The target is the RNA polymerase sigma factor SigV from Bacilli.

Target sequence: MDSLEMSQLAIAGDEEAFLALMQLHKEALLRTAFAFLKDEHSALEALQETTYRAYMKIHTVKNPAYLKTWLIRIMMNYCQDQLKTNKRLVMDGRANEAGTTSNFEQLELAEALASLNEKEQQLIYLKYFQDIKIKDIAALEKVPEGTIKSRLHKTLRTLRRHFEGKGEMDHV

Starting minibinder: MSEEEADEEFEELFEIMEELDDKLESALERFDADDEESLEEIEEIFRMLFKARSALERIFIRRQ

Here is the predicted structure of the unmutated complex.
């Protein structure tokens, strides 16, 4: 069964096809979850929750060709919600000493990405981490491709400003 | 992977990440939305950065 046939059957309610579809994309989903949550246990929990959410909504997918991107978006939404919850727990003092920050979390890429809002982060991850085509992103967001290109270019300019502020490019 | 091999790989990946961060900064400084080569350069650097970061994060988790 090829990927397109599997996607079509899963959308139509075939449970075996749905489980096979989730297995097919498991690695991409786990990579995404780990990139956001940075914890293997939390990434496995994210995969379980994403599977449940996808199962409940897959019948709403109109174009099976975009199913991978759709799944990754569900995963990213869940991960970002979890990060907001964890942030509140830390600020309330409920999760003291749990997350000792490592040196790699202080790398310039991590700081630059953190300066972006959630939609900008998703765009960077979809385009560059998951190598998803602009047309697929545009289709999922129900906007023209030019809109996604414009958002990407604006995001890149925001990243440039972040690095310029840290580099202290004074004088010519 | 032995602890010594993991420490060495961690240091190599960390150095690669720093070099790629510098390359990304330079590519963003030269960024031109109308220049396809500019966009392709940024895309390739991001691909390398995300790949290296993923490897580094997996090594870090094992060391804790």
């Amino acid at each position: 069964m090829d990927s397109l046939e599997m996607s079509q059957l899963a959308i139509a309610g075939d449970e075996e096809a749905f489980l096979a579809l989730m297995q097919l994309h498991k690695e991409a989903l786990l990579r995404t979850a780990f990139a956001f949550l940075k914890d293997e246990h939390s990434a496995l929990e994210a995969l379980q929750e994403t599977t449940y959410r996808a199962y409940m909504k897959i019948h709403t997918v109109k174009n099976p060709a975009y199913l991978k991107t759709w799944l990754i978006r569900i995963m990213m939404n869940y991960c970002q919600d979890q990060l907001k919850t964890n942030k509140r727990l830390v600020m309330d003092g409920r999760a003291n000493e749990a997350g000792t920050t490592s040196n790699f979390e202080q790398l310039e890429l991590a700081e630059a990405l953190a300066s972006l809002n959630e939609k900008e982060q998703q765009l960077i991850y979809l385009k560059y981490f998951q190598d998803i085509k602009i047309k697929d992103i545009a289709a999922l967001e129900k906007v023209p491709e030019g809109t996604i290109k414009s958002r990407l270019h604006k995001t890149l300019r925001t990243l440039r400003r972040h690095f310029e502020g840290k580099g202290e490019m004074d004088h010519v | 992977m032995s602890e010594e091999e993991a420490d060495e790989e961690f240091e190599e990946l960390f150095e690669i990440m720093e070099e790629l961060d510098d390359k990304l900064e330079s590519a963003l400084e030269r960024f031109d939305a109308d220049d396809e080569e500019s966009l392709e350069e940024i895309e390739e650097i991001f691909r390398m950065l995300f790949k290296a970061r993923s490897a580094l994060e997996r090594i870090f988790i094992r060391r804790q």

All structures and binding outcomes here are computational predictions, and none has been measured.

Q: What happens when E57I/R58K is made in the binder's second helix?

A: The calculation disfavors the pair. In the starting design, Glu57 rests against the target's Phe34 and Phe104, while Arg58 has no lasting contact. The variant cannot be placed reliably on the target, and this step does not separate the two changes.

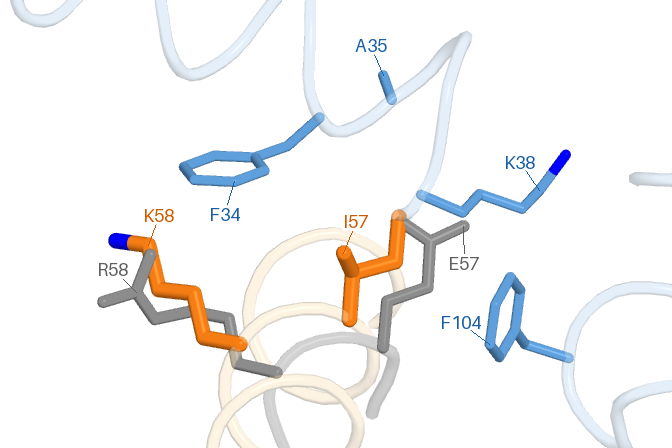
Close-up of E57I/R58K near target Phe34, Lys38 and Phe104, with old side chains gray, new ones orange and target residues blue. These views use one predicted model apiece and draw its polar contacts as dashes; the text follows the consensus of the predictions, so the two can differ.

Q: How does L28N, in the first helix, fare?

A: It is strongly disfavored. The binder's Leu28 nestles among target Leu156, Leu159, Arg160 and Phe163, and with asparagine no dependable complex is predicted. A polar amide is probably a poor match for this largely oily patch.

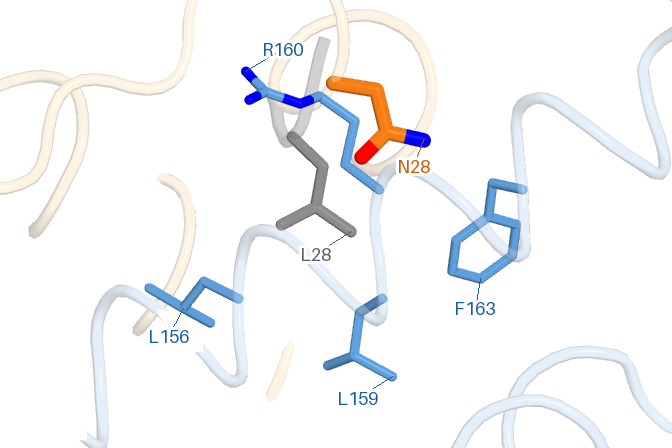
L28N laid onto the earlier design's pose, with target Leu156, Leu159, Arg160 and Phe163.

Q: What about L28M at the same position?

A: The calculation strongly disfavors this too, and the binding pose is again uncertain. Methionine is hydrophobic but longer and unbranched, which suggests that the patch selects for leucine's shape as well as its oiliness.

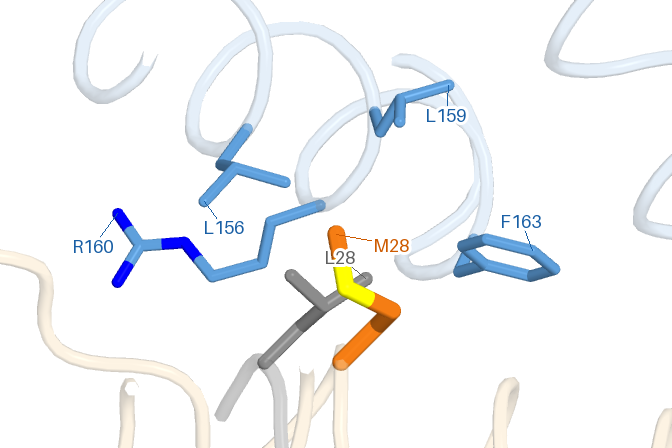
L28M beside target Leu156, Leu159, Arg160 and Phe163.

Q: What does F50L/F60A do in the second helix?

A: It is heavily disfavored. The binder's Phe50 sits among target Leu113, Ile124, Tyr125, Tyr128 and Phe129, and its Phe60 lies on target Ser102 and Phe104. With both rings gone, no reliable pose emerges. Lost packing is the likely cause, though either change could be responsible.

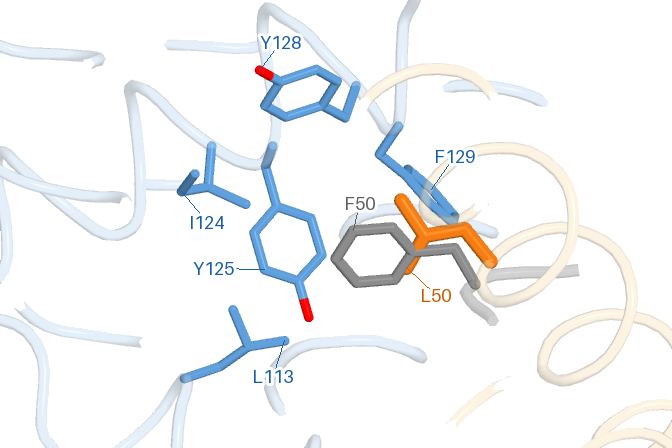
F50L with target Leu113, Ile124, Tyr125, Tyr128 and Phe129.

Q: How does E57I do by itself?

A: The calculation disfavors it and finds no convincing pose, so this change is harmful even without R58K. Although the binder's Glu57 touches target Phe34 and Phe104, the target's Lys38 is also nearby, and the position may prefer an acid to a purely hydrophobic side chain.

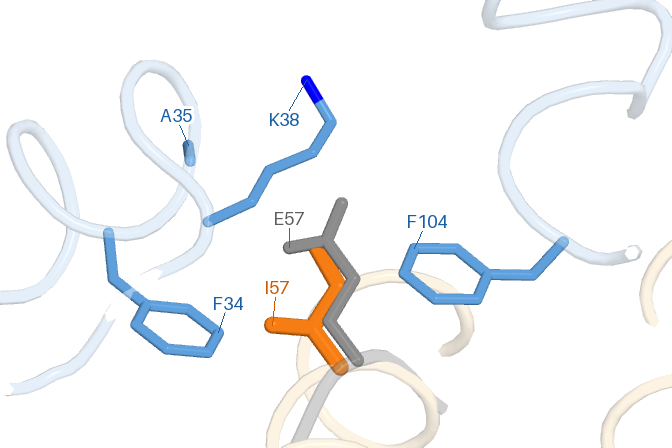
E57I laid onto the earlier design's pose, with target Phe34, Lys38 and Phe104.

Q: What follows from F31R, in the loop between the binder's helices?

A: This change is strongly disfavored. The binder's Phe31 lies against target His153, Leu156 and Arg157, whereas the arginine variant has no trustworthy placement. It likely gives up hydrophobic packing while bringing positive charge toward the target's own arginines.

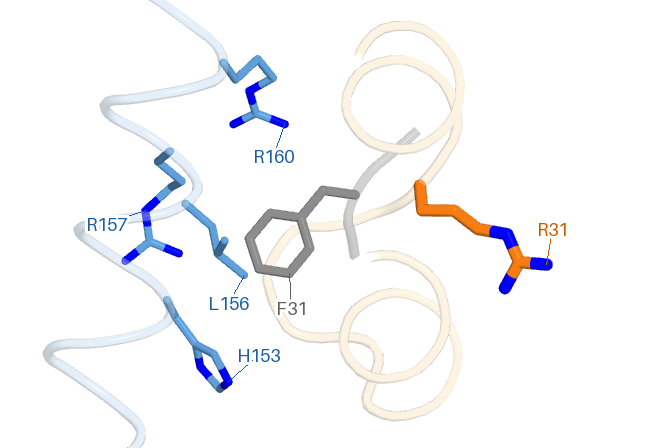
F31R laid onto the earlier design's pose, with target His153, Leu156, Arg157 and Arg160.

Q: What is the effect of S54Y in the second helix?

A: The calculation favors it, and it becomes the best design so far. The binder's Ser54 only grazes target Phe129, but tyrosine reaches Arg31, Phe34 and Phe129, probably filling unused space with a ring suited to aromatic and arginine neighbors. Elsewhere, binder Arg58 gains a salt bridge to target Glu40, and binder Phe46 loses touch with target Ile124.

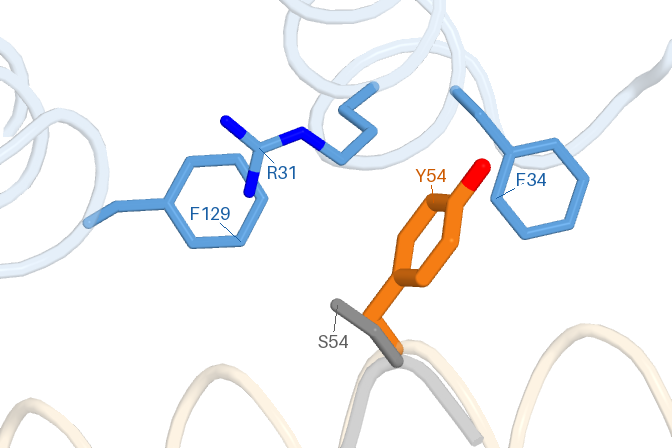
S54Y with target Arg31, Phe34 and Phe129.

Q: With Tyr54 in place, how does E43D in the same helix fare?

A: It is disfavored. The binder's Glu43 forms a salt bridge with target Lys127 and leans on Tyr128, close to the like-charged Asp131. Aspartate keeps only the Tyr128 contact. Being one carbon shorter, it apparently cannot reach the lysine, and escaping Asp131 does not seem to compensate.

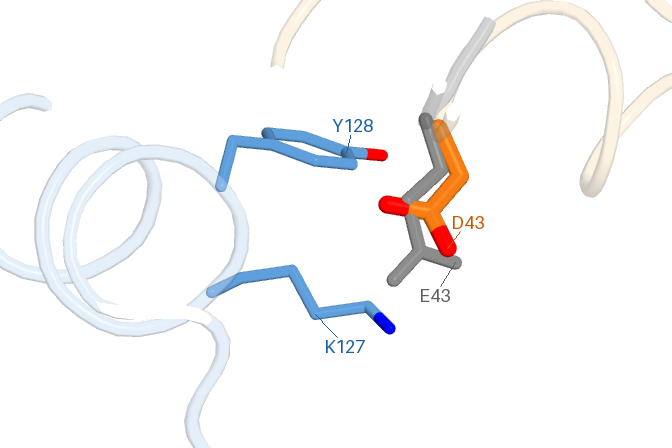
E43D with target Lys127 and Tyr128.

Q: And L39V, earlier in that helix?

A: The calculation strongly disfavors it, leaving the pose unresolved. The binder's Leu39 only brushes target His153 and Leu156, so its contacts do not explain so large an effect. Valine is less suited to helices and might disturb the binder's own structure.

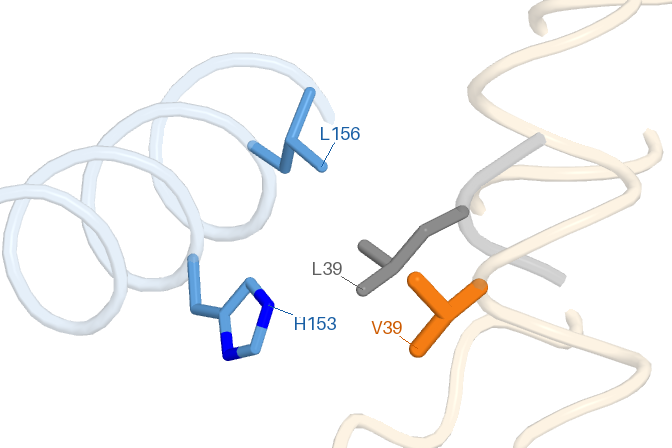
L39V with target His153 and Leu156.

Q: What does E57D do?

A: It is favored and joins S54Y in the best design so far. By now the binder's Glu57 has a salt bridge to target Lys38. Aspartate keeps that bridge and the contacts with Phe34 and Phe104, and also packs against the lysine, so a shorter acid may fit more snugly.

The surroundings shift too. Binder Phe14 and Arg53 both meet target Phe104, and Arg53 leaves target Ala110 while gaining a salt bridge to Glu105.

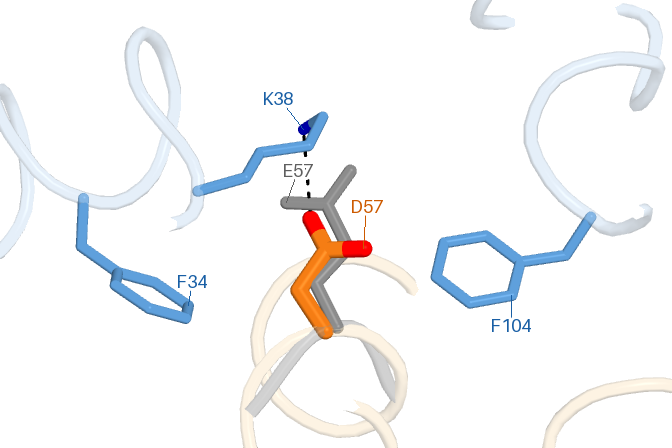
E57D with target Phe34, Lys38 and Phe104.

Q: How does E18F/L49V, with a change in each helix, turn out?

A: The pair is strongly disfavored. Binder Phe18 packs on target Leu107, which Glu18 hardly reached, and Val49 keeps Leu49's contact with target Leu109. However, binder Phe10 and Phe14 lose target Phe104, and Phe14 also loses Leu107.

Binder Phe14, Asp21 and Leu24 pick up target Asn103, Leu107 and Leu109, respectively. The first helix seems to settle into a poorer arrangement, but neither change can be singled out.

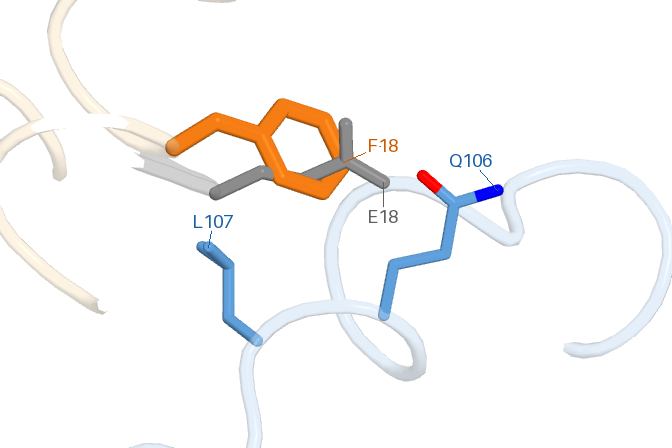
E18F with target Gln106 and Leu107.

Q: What comes of A33H in the binder's loop?

A: The calculation weighs heavily against it. The binder's Ala33 tucks against target His153, while histidine makes no consistent contact with the target. The larger ring may not fit where a methyl group does.

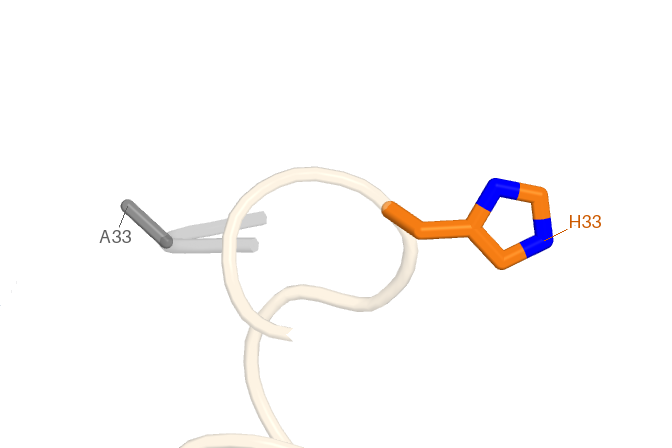
A33H with the earlier binder laid onto the new pose and no target residues drawn.

Q: How is R53F, in the second helix, judged?

A: It is strongly disfavored, with no reliable complex predicted. The binder's Arg53 touches target Phe104 and pairs with Glu105, despite sitting near the positive Lys38. Phenylalanine cannot form that salt bridge, and a rigid, nonpolar ring may be hard to accommodate among these charges.

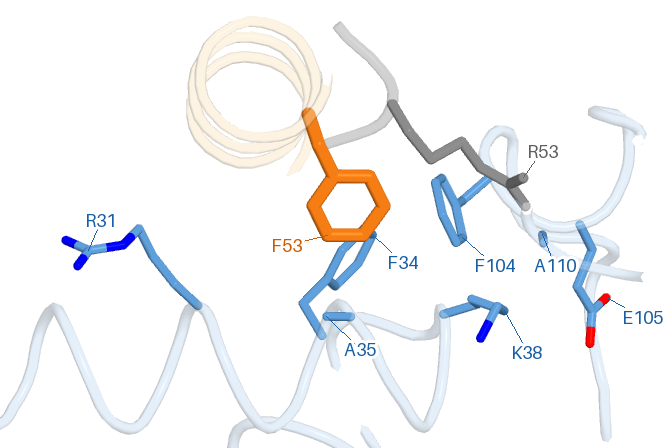
R53F with target residues including Phe34, Lys38, Phe104 and Glu105.

Q: What does E18R/D21T do in the first helix?

A: The calculation favors the pair, and both changes enter the best design so far. Binder Arg18 has no steady partner, where Glu18 skimmed target Leu107. Thr21 gives up Asp21's hydrogen bonds to the backbone of target Glu108 and Leu109, but stays against Glu108 and adds Phe163.

Binder Leu28 gains a backbone hydrogen bond to target Arg160. Meanwhile, binder Phe14 and Arg53 leave target Phe104, and the Arg53 bridge to Glu105 disappears. Less negative charge near target Glu108 may help, though the credit cannot be divided between the changes.

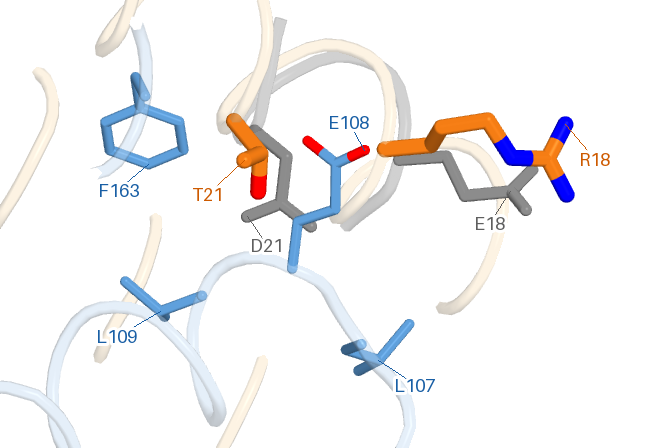
E18R/D21T with target Leu107, Glu108, Leu109 and Phe163.

Q: What about E25K, a turn further along?

A: The calculation is indifferent, so Glu25 stays. Lysine turns a like-charge approach to target Glu108 into a salt bridge and still touches Phe163, while binder Phe46 loses a contact it has regained with target Ile124. An exposed salt bridge may add little, since water competes for both charges.

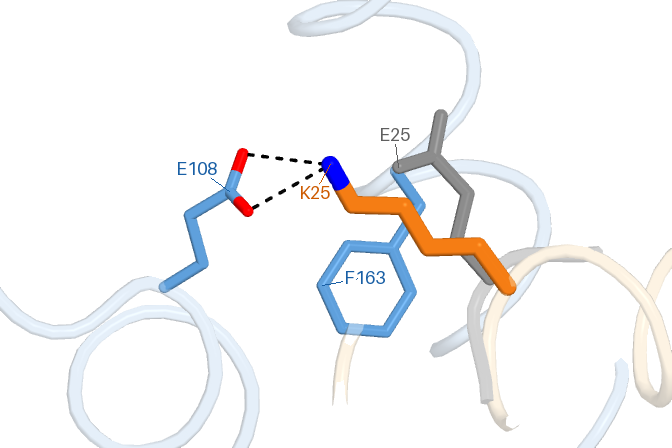
E25K with target Glu108 and Phe163.

Q: What is the result of A33P/F50L?

A: It is disfavored. Binder Pro33 touches target His153 just as alanine does. Leu50 keeps target Tyr128 and Phe129 but loses Leu113, Ile124 and Tyr125. An underfilled pocket is a plausible cause, although proline could also affect the loop.

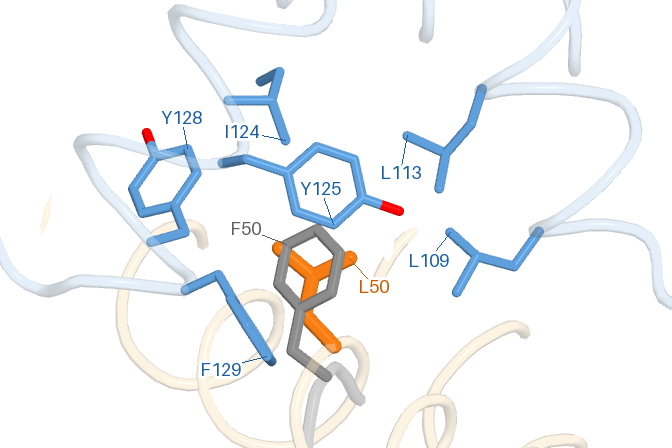
F50L with target residues including Leu113, Ile124, Tyr125, Tyr128 and Phe129.

Q: How does F31L fare in the loop?

A: It is neither favored nor disfavored, and Phe31 is kept. Leucine lets go of target His153 but holds Leu156 and Arg157. Set beside F31R, this suggests that the position needs a hydrophobic side chain, though not necessarily a ring.

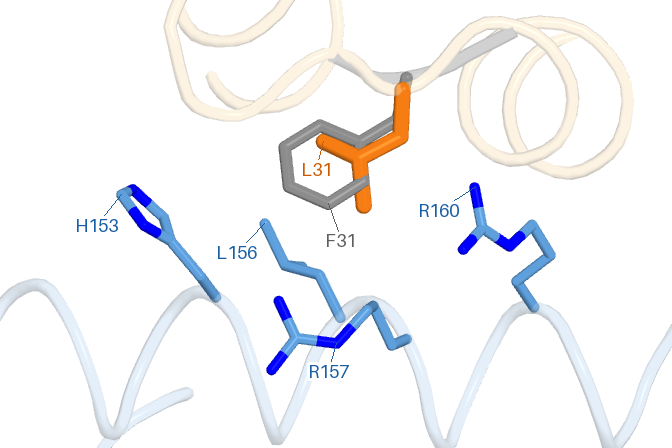
F31L with target His153, Leu156, Arg157 and Arg160.

Q: What happens with L28F?

A: The calculation strongly disfavors it. The binder's Leu28 fits among target Leu156, Leu159, Arg160 and Phe163, with a backbone hydrogen bond to Arg160, and phenylalanine yields no credible pose. The ring is probably too bulky for a site that also rejects asparagine and methionine.

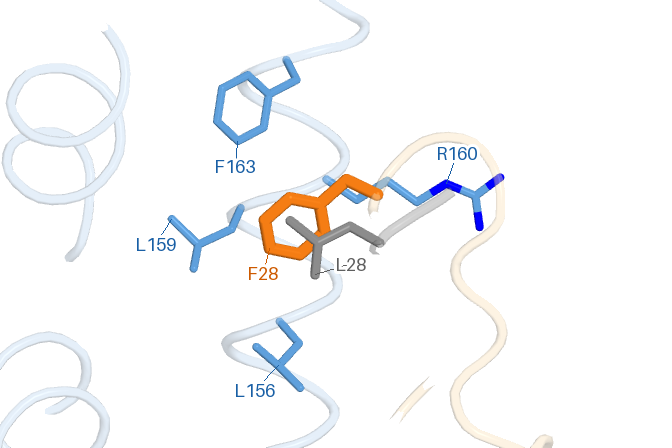
L28F with target Leu156, Leu159, Arg160 and Phe163.

Q: And R53N?

A: The calculation sees little difference, so Arg53 remains. In the best design so far, this arginine sits near target Lys38 without its earlier salt bridge. Asparagine removes that like-charge pairing and touches target Leu109. Arginine thus seems dispensable here, and the trouble with R53F may lie in the ring itself.

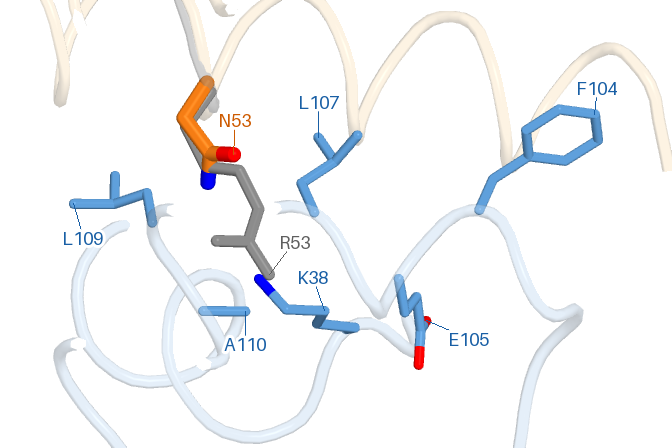
R53N with target residues including Lys38, Phe104, Glu105 and Leu109.

The best design overall carries E18R/D21T/S54Y/E57D. The calculation favors it strongly over the start and models its interface with confidence.

Final sequence: MSEEEADEEFEELFEIMRELTDKLESALERFDADDEESLEEIEEIFRMLFKARYALDRIFIRRQ

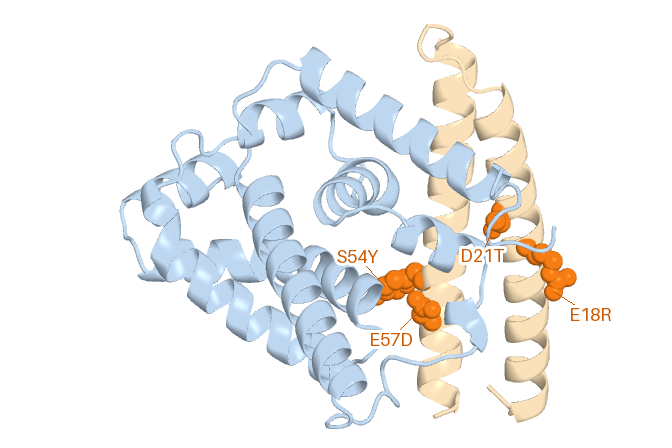
The whole final complex, with the target pale blue, the binder pale orange and side chains that differ from the start as orange spheres.

Q: What does this target want from a binder?

A: The predictions favor closely fitted hydrophobic side chains. Against the target helix running from His153 to Phe163, they favor leucine at binder position 28, phenylalanine or leucine at 31, a small residue at 33 and leucine over valine at 39. Binder Phe46 and Phe50 cover the patch around target Ile124 and Tyr128, and Tyr54 extends the packing to target Arg31, Phe34 and Phe129. Binder Phe10, Leu56 and Phe60 lie on target Phe104, though their individual contributions are untested.

For charged contacts, the predictions favor matching length to the site: glutamate at binder position 43 for target Lys127, but aspartate at 57 for target Lys38. Binder Arg47 and Arg58 pair with target Asp131 and Glu40. Near target Glu108, Arg18 and Thr21 are favored together over the original acids, while reversing the charge at 25 brings no predicted gain.

The predictions argue for avoiding asparagine, methionine or phenylalanine at binder position 28, arginine at 31, histidine at 33, phenylalanine at 53 and isoleucine at 57. E18F/L49V is disfavored as a pair, and so are both pairs that shrink Phe50.